Q: The target is a DUF951 domain-containing protein: MDVQVGDILLMKKPHPCGERQFSVGRVGMDFRIRCTGCGREVMIPRAKVERNIKKIFRNGEEVEKNPPKPSQDSSI

The starting antibody Fv, numbered sequentially along each chain, is: VH: QVQLVQSGAEVKKPGASVKVSCKASGYTFTDYYINWVRQAPGQGLEWMGDIDAEDGDTQYDKKFQGRVTMTRDTSISTAYMELSRLRSDDTAVYYCARSQWIDEEKIGMDVWGQGTTVTVSS VL: DIQMTQSPSFLSASVGDRVTITCRASQGISYSLAWYQQKPEKAPKRLIYAASNLSSGVPSRFSGSGSGTEFTLTISSLQPEDFATYYCQQEYSDYLTFGQGTKLEIK

A: All structures and outcomes here are computed predictions, not measurements.

Q: Is heavy-chain Asp55Val with light-chain Glu91Gln predicted to be affinity-enhancing, affinity-reducing or neutral?

A: Strongly affinity-reducing, so the starting design remains the baseline. Heavy-chain Asp55 forms a salt bridge with target Lys12, and light-chain Glu91 holds target Lys48 through a salt bridge and a backbone hydrogen bond. The candidate cannot be placed reliably on the target. Losing both charges is a plausible cause, though their shares cannot be separated.

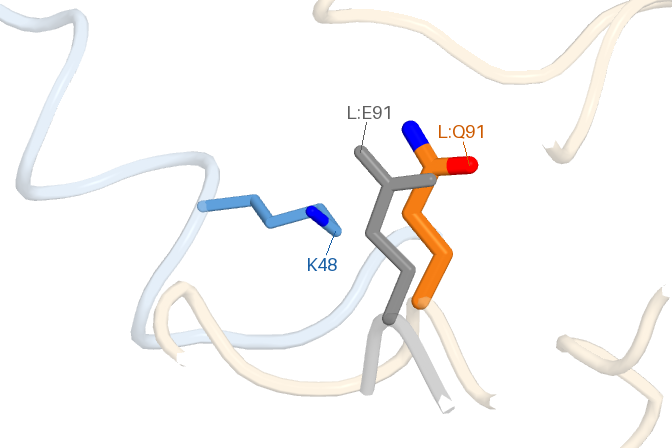
Light-chain Glu91Gln beside target Lys48, with the old side chain gray, the new one orange and the target blue. Dashes in these pictures mark polar contacts in a single prediction; the discussion ignores those that don't recur across predictions.

Q: Is light-chain Ser93Thr expected to harm or help the complex?

A: Help, and it becomes the baseline. The serine has no stable contact, whereas the threonine's backbone hydrogen-bonds to target Lys48. Its branched side chain may steady the CDR-L3 loop.

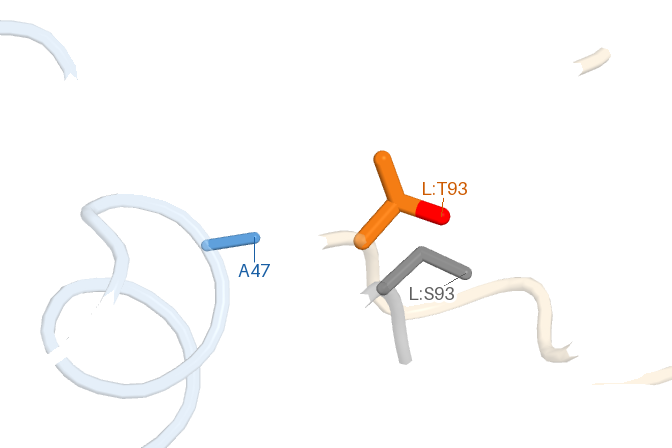
Light-chain Ser93Thr beside target Ala47.

Q: What happens to predicted binding with heavy-chain Trp101Gly and light-chain Asp94Asn?

A: It goes up, and both mutations are kept. The tryptophan in CDR-H3 lies against target Met11, Lys13, Phe22 and Asn52, while glycine only grazes target Ile44 and Lys48. In CDR-L3, asparagine turns faint contacts into packing against target Ala47 and Arg51, plus a hydrogen bond to the Ala47 backbone.

Heavy-chain Gln100 also gains contacts with target Lys13 and Pro14, and heavy-chain Glu54 pairs with target Lys54. Removing the bulky ring may let the loops settle, but neither mutation can be credited alone.

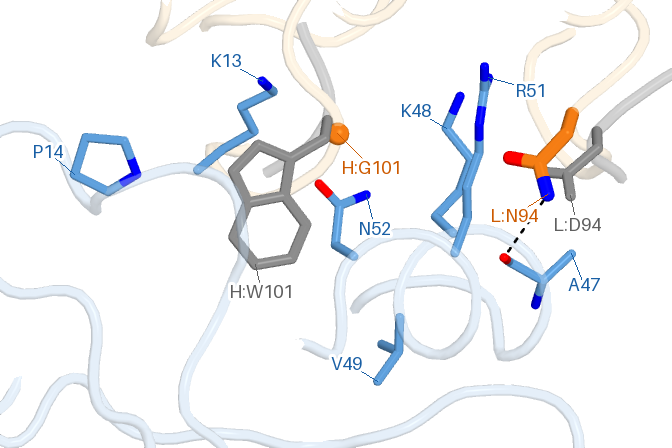
Heavy-chain Trp101Gly and light-chain Asp94Asn with target Lys13, Ala47, Arg51 and Asn52.

Q: What is the predicted effect of heavy-chain Asp31Glu on binding?

A: Neutral, so the baseline stands. Both acids rest against target Pro14, but the longer one loses the salt bridge to target Arg20. Other contacts come and go, perhaps balancing out.

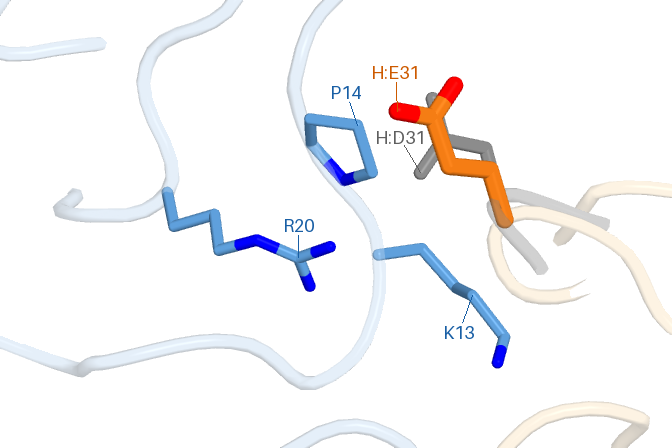
Heavy-chain Asp31Glu with target Lys13, Pro14 and Arg20.

Q: How would you classify heavy-chain Gln100Ala for predicted affinity?

A: Neutral, and it is not kept. Glutamine lies against target Lys13 and hydrogen-bonds to the backbone of target Pro14, while alanine merely brushes target Lys48. Those glutamine contacts appear dispensable.

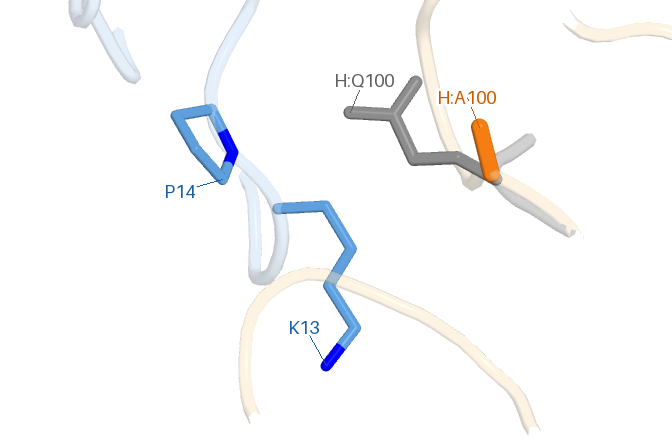
Heavy-chain Gln100Ala with target Lys13 and Pro14.

Q: Is heavy-chain Tyr32Glu harmful or helpful to the modelled complex?

A: Neither, so tyrosine stays. Both residues only skim target Lys13 from CDR-H1, and the added acid forms no salt bridge despite the nearby lysine.

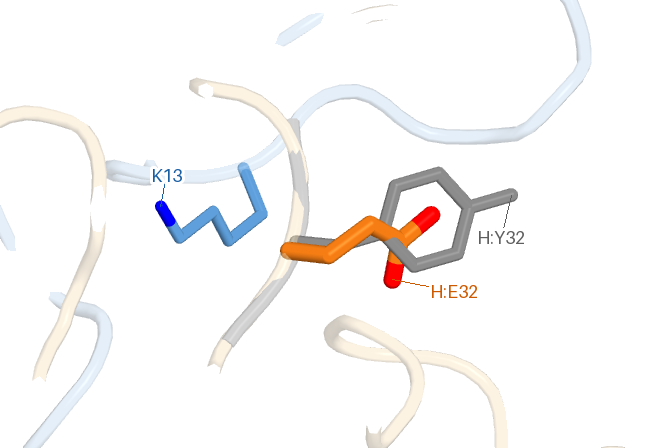
Heavy-chain Tyr32Glu beside target Lys13.

Q: What is binding expected to do with heavy-chain Asp103Ser and Ile107Phe?

A: Rise, and both CDR-H3 mutations join the baseline. Serine keeps the aspartate's contact with target Pro16. Phenylalanine reaches target Val42, where isoleucine has no lasting contact, and heavy-chain Ile102 gains packing against target Ile44. Better coverage of this hydrophobic strand may explain the gain, though removing the charge could also matter.

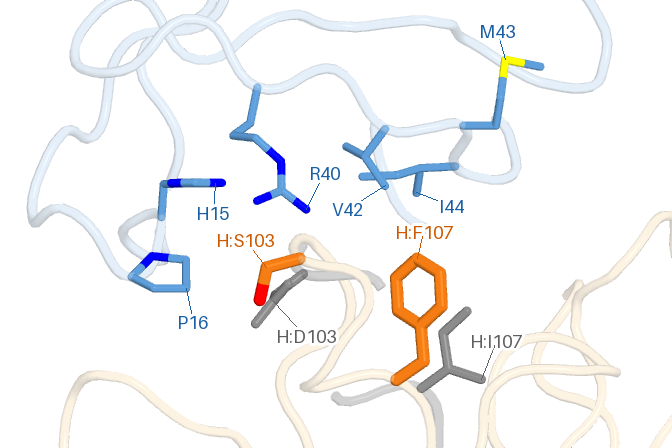
Heavy-chain Asp103Ser and Ile107Phe with target Pro16, Val42 and Ile44.

Q: How does heavy-chain Tyr32Trp affect computed binding?

A: Neutrally, leaving the baseline unchanged. The larger ring still hardly reaches target Lys13, and heavy-chain Glu54 loses its salt bridge to target Arg20. With tyrosine, glutamate and tryptophan faring alike, this position looks peripheral.

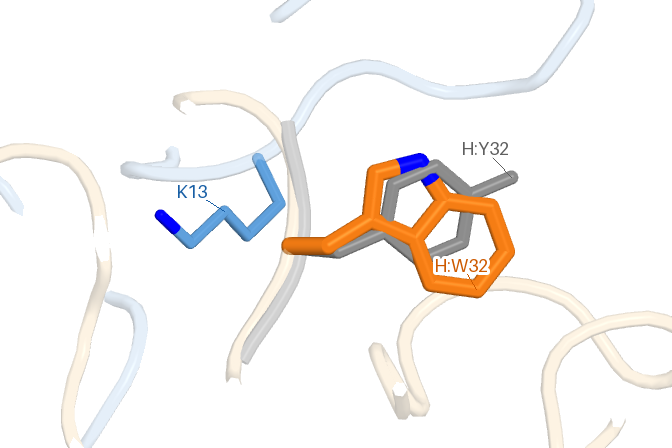
Heavy-chain Tyr32Trp beside target Lys13.

Q: Do the predictions class heavy-chain Asp52Ile as affinity-enhancing, affinity-reducing or neutral?

A: Sharply affinity-reducing, so it is dropped. This CDR-H2 aspartate forms a salt bridge with target Lys13. Isoleucine instead leans on target Lys12 and Arg51 without offsetting their charge. Heavy-chain Thr30 also loses its backbone hydrogen bond to target Lys13, and heavy-chain Glu54 its bridge to target Arg20. New contacts nearby apparently cannot replace this polar network.

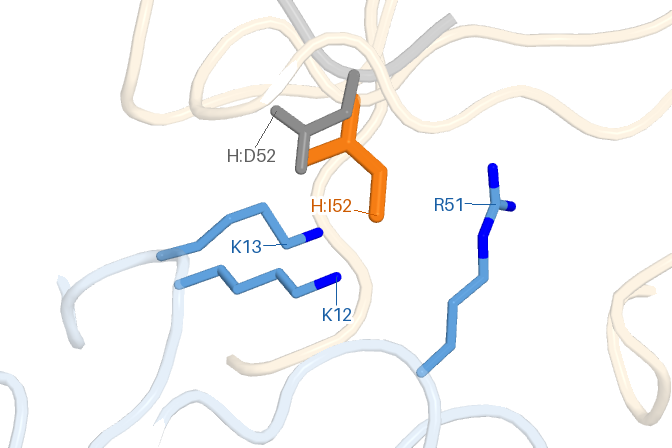
Heavy-chain Asp52Ile with target Lys12, Lys13 and Arg51.

Q: Is heavy-chain Tyr33Gly with light-chain Ser32Asp predicted to be harmful or helpful?

A: Very harmful, and neither is kept. The tyrosine lies against target Lys13 and Arg51 and hydrogen-bonds to target Asn52, while the serine only grazes target Pro45. No dependable bound arrangement emerges for the candidate. Losing the ring seems the likelier cause, but the new aspartate may contribute.

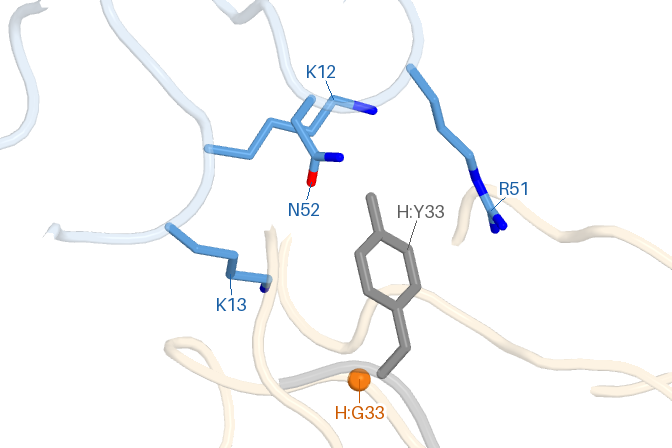
Heavy-chain Tyr33Gly with target Lys12, Lys13, Arg51 and Asn52.

Q: What happens to modelled binding with heavy-chain Asp50Tyr and light-chain Asn94Glu?

A: It falls steeply, so the baseline holds. Tyrosine gives up the aspartate's salt bridge to target Arg51, and glutamate loses the asparagine's hold on target Ala47. Both new residues scarcely reach that arginine. The antibody shifts, and heavy-chain Tyr33 and Asp57 lose their contacts with it too, suggesting that the larger side chains fit poorly around it.

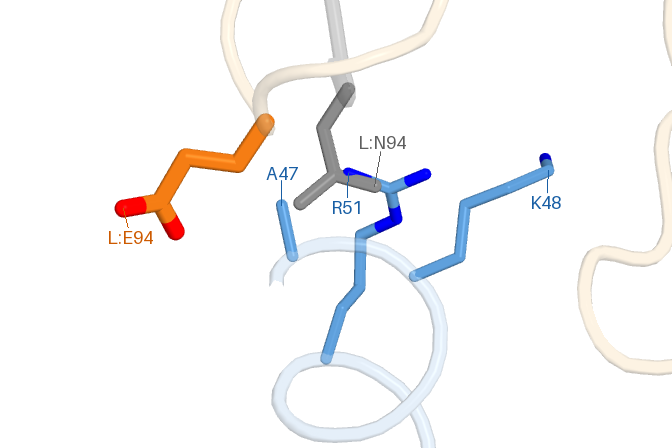
Light-chain Asn94Glu with target Ala47, Lys48 and Arg51.

Q: What is the expected effect on binding of heavy-chain Gln100Ala with Ile102Met?

A: Negative, and the pair is set aside. Alanine loses the contacts with target Lys13 and Pro14. Methionine keeps the isoleucine's partners, target Met11, Phe22, Ile44 and Asn52, and adds Lys13. Since the alanine alone is neutral on an earlier baseline, suspicion falls on the more flexible methionine or the combination, though the contacts give no clear reason.

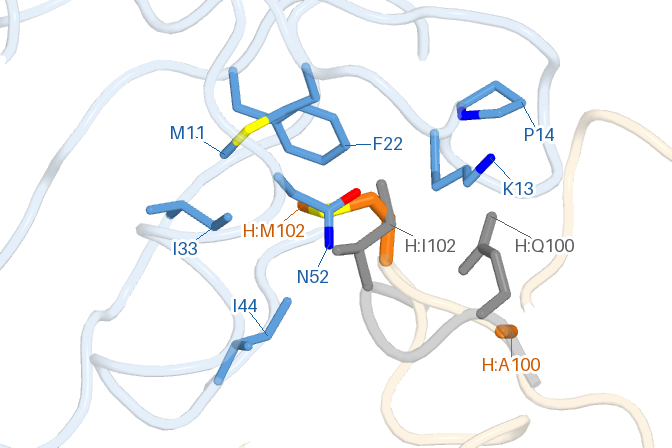
Heavy-chain Gln100Ala and Ile102Met with target Met11, Lys13, Pro14, Phe22 and Ile44.

Q: How does heavy-chain Asp50Ile with light-chain Tyr92Ile classify for predicted affinity?

A: As strongly affinity-reducing, so neither carries forward. The heavy-chain isoleucine cannot form the salt bridge to target Arg51. The light-chain isoleucine retains the tyrosine's contact with target Pro45 and adds Met29. Salt bridges elsewhere rearrange as well. Both candidates that replace heavy-chain Asp50 fare badly, which suggests that its charge matters, although each carries another mutation.

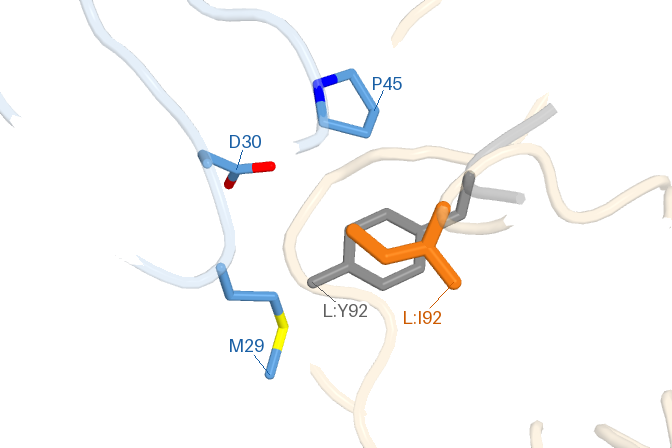
Light-chain Tyr92Ile with target Met29, Asp30 and Pro45.

Q: Do heavy-chain Asp52Thr and Ile102Phe harm or help the predicted complex?

A: They harm it greatly, and the baseline stays. Threonine trades the salt bridge with target Lys13 for a hydrogen bond to target Arg51. Phenylalanine reaches target Ile33 but loses Ile44. As with heavy-chain Asp52Ile, heavy-chain Thr30 and Glu54 lose their bonds to target Lys13 and Arg20, respectively, so the missing aspartate could explain much of the drop.

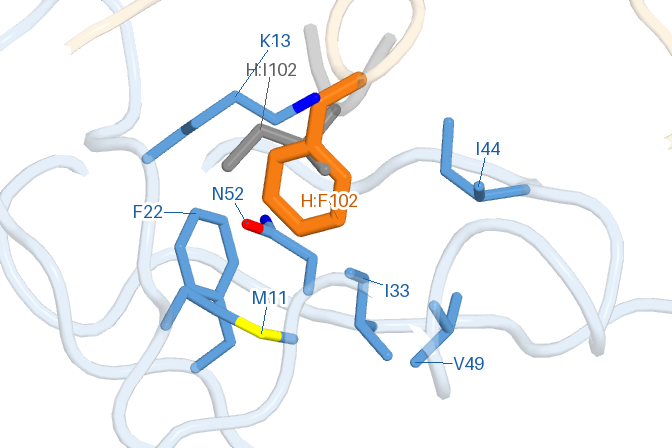
Heavy-chain Ile102Phe with target Met11, Phe22, Ile33 and Ile44.

Q: Where does predicted binding go with heavy-chain Gly101Phe and Glu105Val?

A: Far down, so both are discarded. Phenylalanine presses against target Met11, Ile44, Lys48, Val49 and Asn52, where glycine makes almost no contact, but heavy-chain Ile102 loses target Ile44 and Asn52. Valine loses the glutamate's faint touch on target Pro16. The ring may crowd its neighbour, though the lost acid cannot be ruled out.

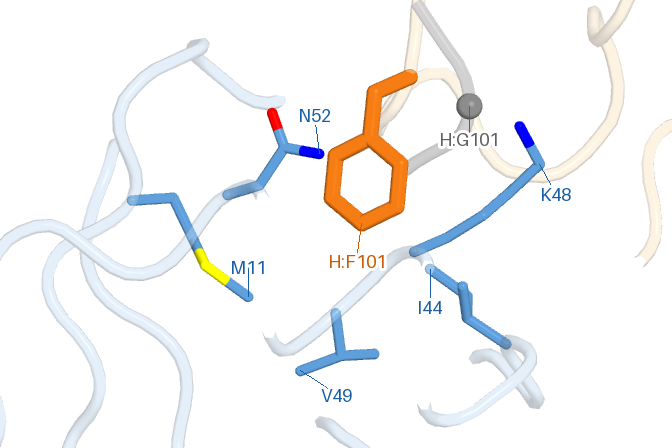
Heavy-chain Gly101Phe with target Met11, Ile44, Lys48, Val49 and Asn52.

Q: Briefly, what is the computed effect on binding of heavy-chain Gln59Asp with Glu105Leu?

A: Strongly negative, and neither is adopted. Aspartate keeps the glutamine's packing against target Arg51 and adds a salt bridge, while leucine loses the slight contact with target Pro16. Elsewhere, salt bridges to target Lys48 and Lys54 disappear and one to Arg40 forms. The contacts at the mutated positions do not explain the drop. Both candidates with a hydrophobic replacement for heavy-chain Glu105 do poorly, so that acid may matter indirectly.

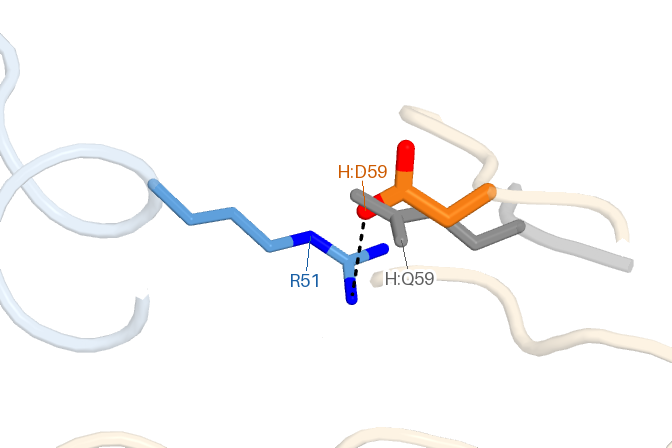
Heavy-chain Gln59Asp beside target Arg51.

Q: Is heavy-chain Thr30Asp with Ile102Trp predicted to enhance affinity, reduce it or leave it alone?

A: Reduce it, so the baseline is retained. Aspartate preserves the threonine's backbone hydrogen bond to target Lys13. Tryptophan keeps the isoleucine's partners, adds target Lys13, Ile33 and Val49, and hydrogen-bonds to the Lys13 backbone. However, heavy-chain Tyr33 loses its bond to target Asn52, and salt bridges break from heavy-chain Glu54 to target Arg20 and from light-chain Glu91 to target Lys48. Fitting the large ring may disturb these contacts, though its effect is not isolated.

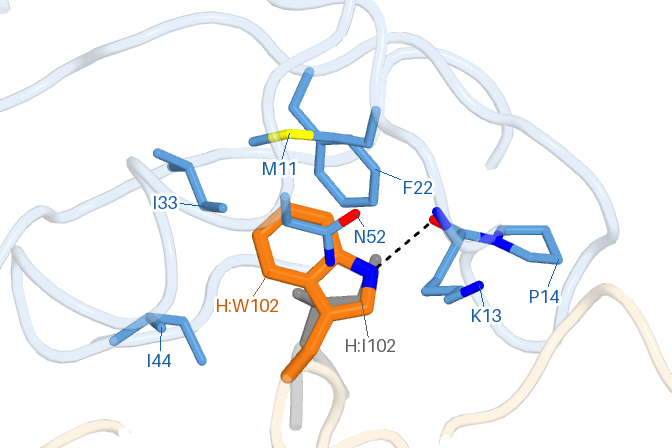
Heavy-chain Ile102Trp with target Met11, Lys13, Phe22, Ile33 and Asn52.

Q: Which design ranks highest overall?

A: The one carrying heavy-chain Trp101Gly, Asp103Ser and Ile107Phe with light-chain Ser93Thr and Asp94Asn. It is predicted to bind far better than the start, with moderate confidence in the modelled interface. Its sequence is: VH: QVQLVQSGAEVKKPGASVKVSCKASGYTFTDYYINWVRQAPGQGLEWMGDIDAEDGDTQYDKKFQGRVTMTRDTSISTAYMELSRLRSDDTAVYYCARSQGISEEKFGMDVWGQGTTVTVSS VL: DIQMTQSPSFLSASVGDRVTITCRASQGISYSLAWYQQKPEKAPKRLIYAASNLSSGVPSRFSGSGSGTEFTLTISSLQPEDFATYYCQQEYTNYLTFGQGTKLEIK

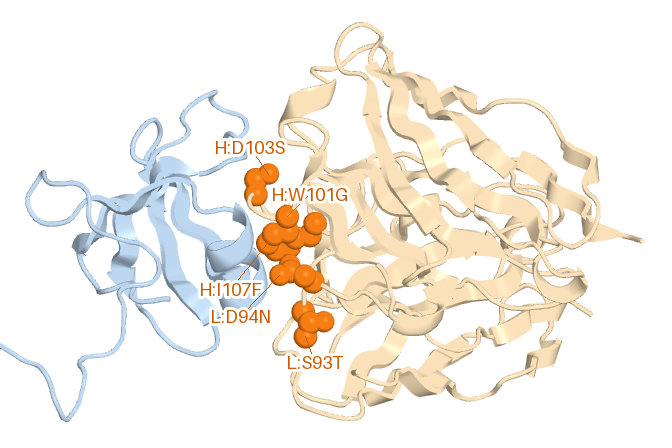
The whole final complex, with the target pale blue, the binder pale orange and side chains that differ from the start as orange spheres.

Q: What does this target want from a binder?

A: The predictions favor acids facing its basic residues. The clearest case is heavy-chain Asp52 against target Lys13. Paired mutations also support heavy-chain Asp50 against target Arg51, heavy-chain Asp55 against target Lys12, and light-chain Glu91 against target Lys48. Among these charges, the favored design sets aromatic heavy-chain Tyr33 against target Lys13 and Arg51, and neutral light-chain Asn94, next to Thr93, against target Ala47.

On the hydrophobic surface, the predictions favor heavy-chain Ile102 against target Met11, Phe22 and Ile44, a tiny heavy-chain Gly101 beside it, and heavy-chain Phe107 on target Val42. Heavy-chain position 32 appears tolerant. They argue against stripping the paired acids and, less certainly, against large rings at heavy-chain positions 101 and 102 or hydrophobic replacements for heavy-chain Glu105. Extra packing does not appear to pay when it costs the polar network around target Lys13 and Arg51.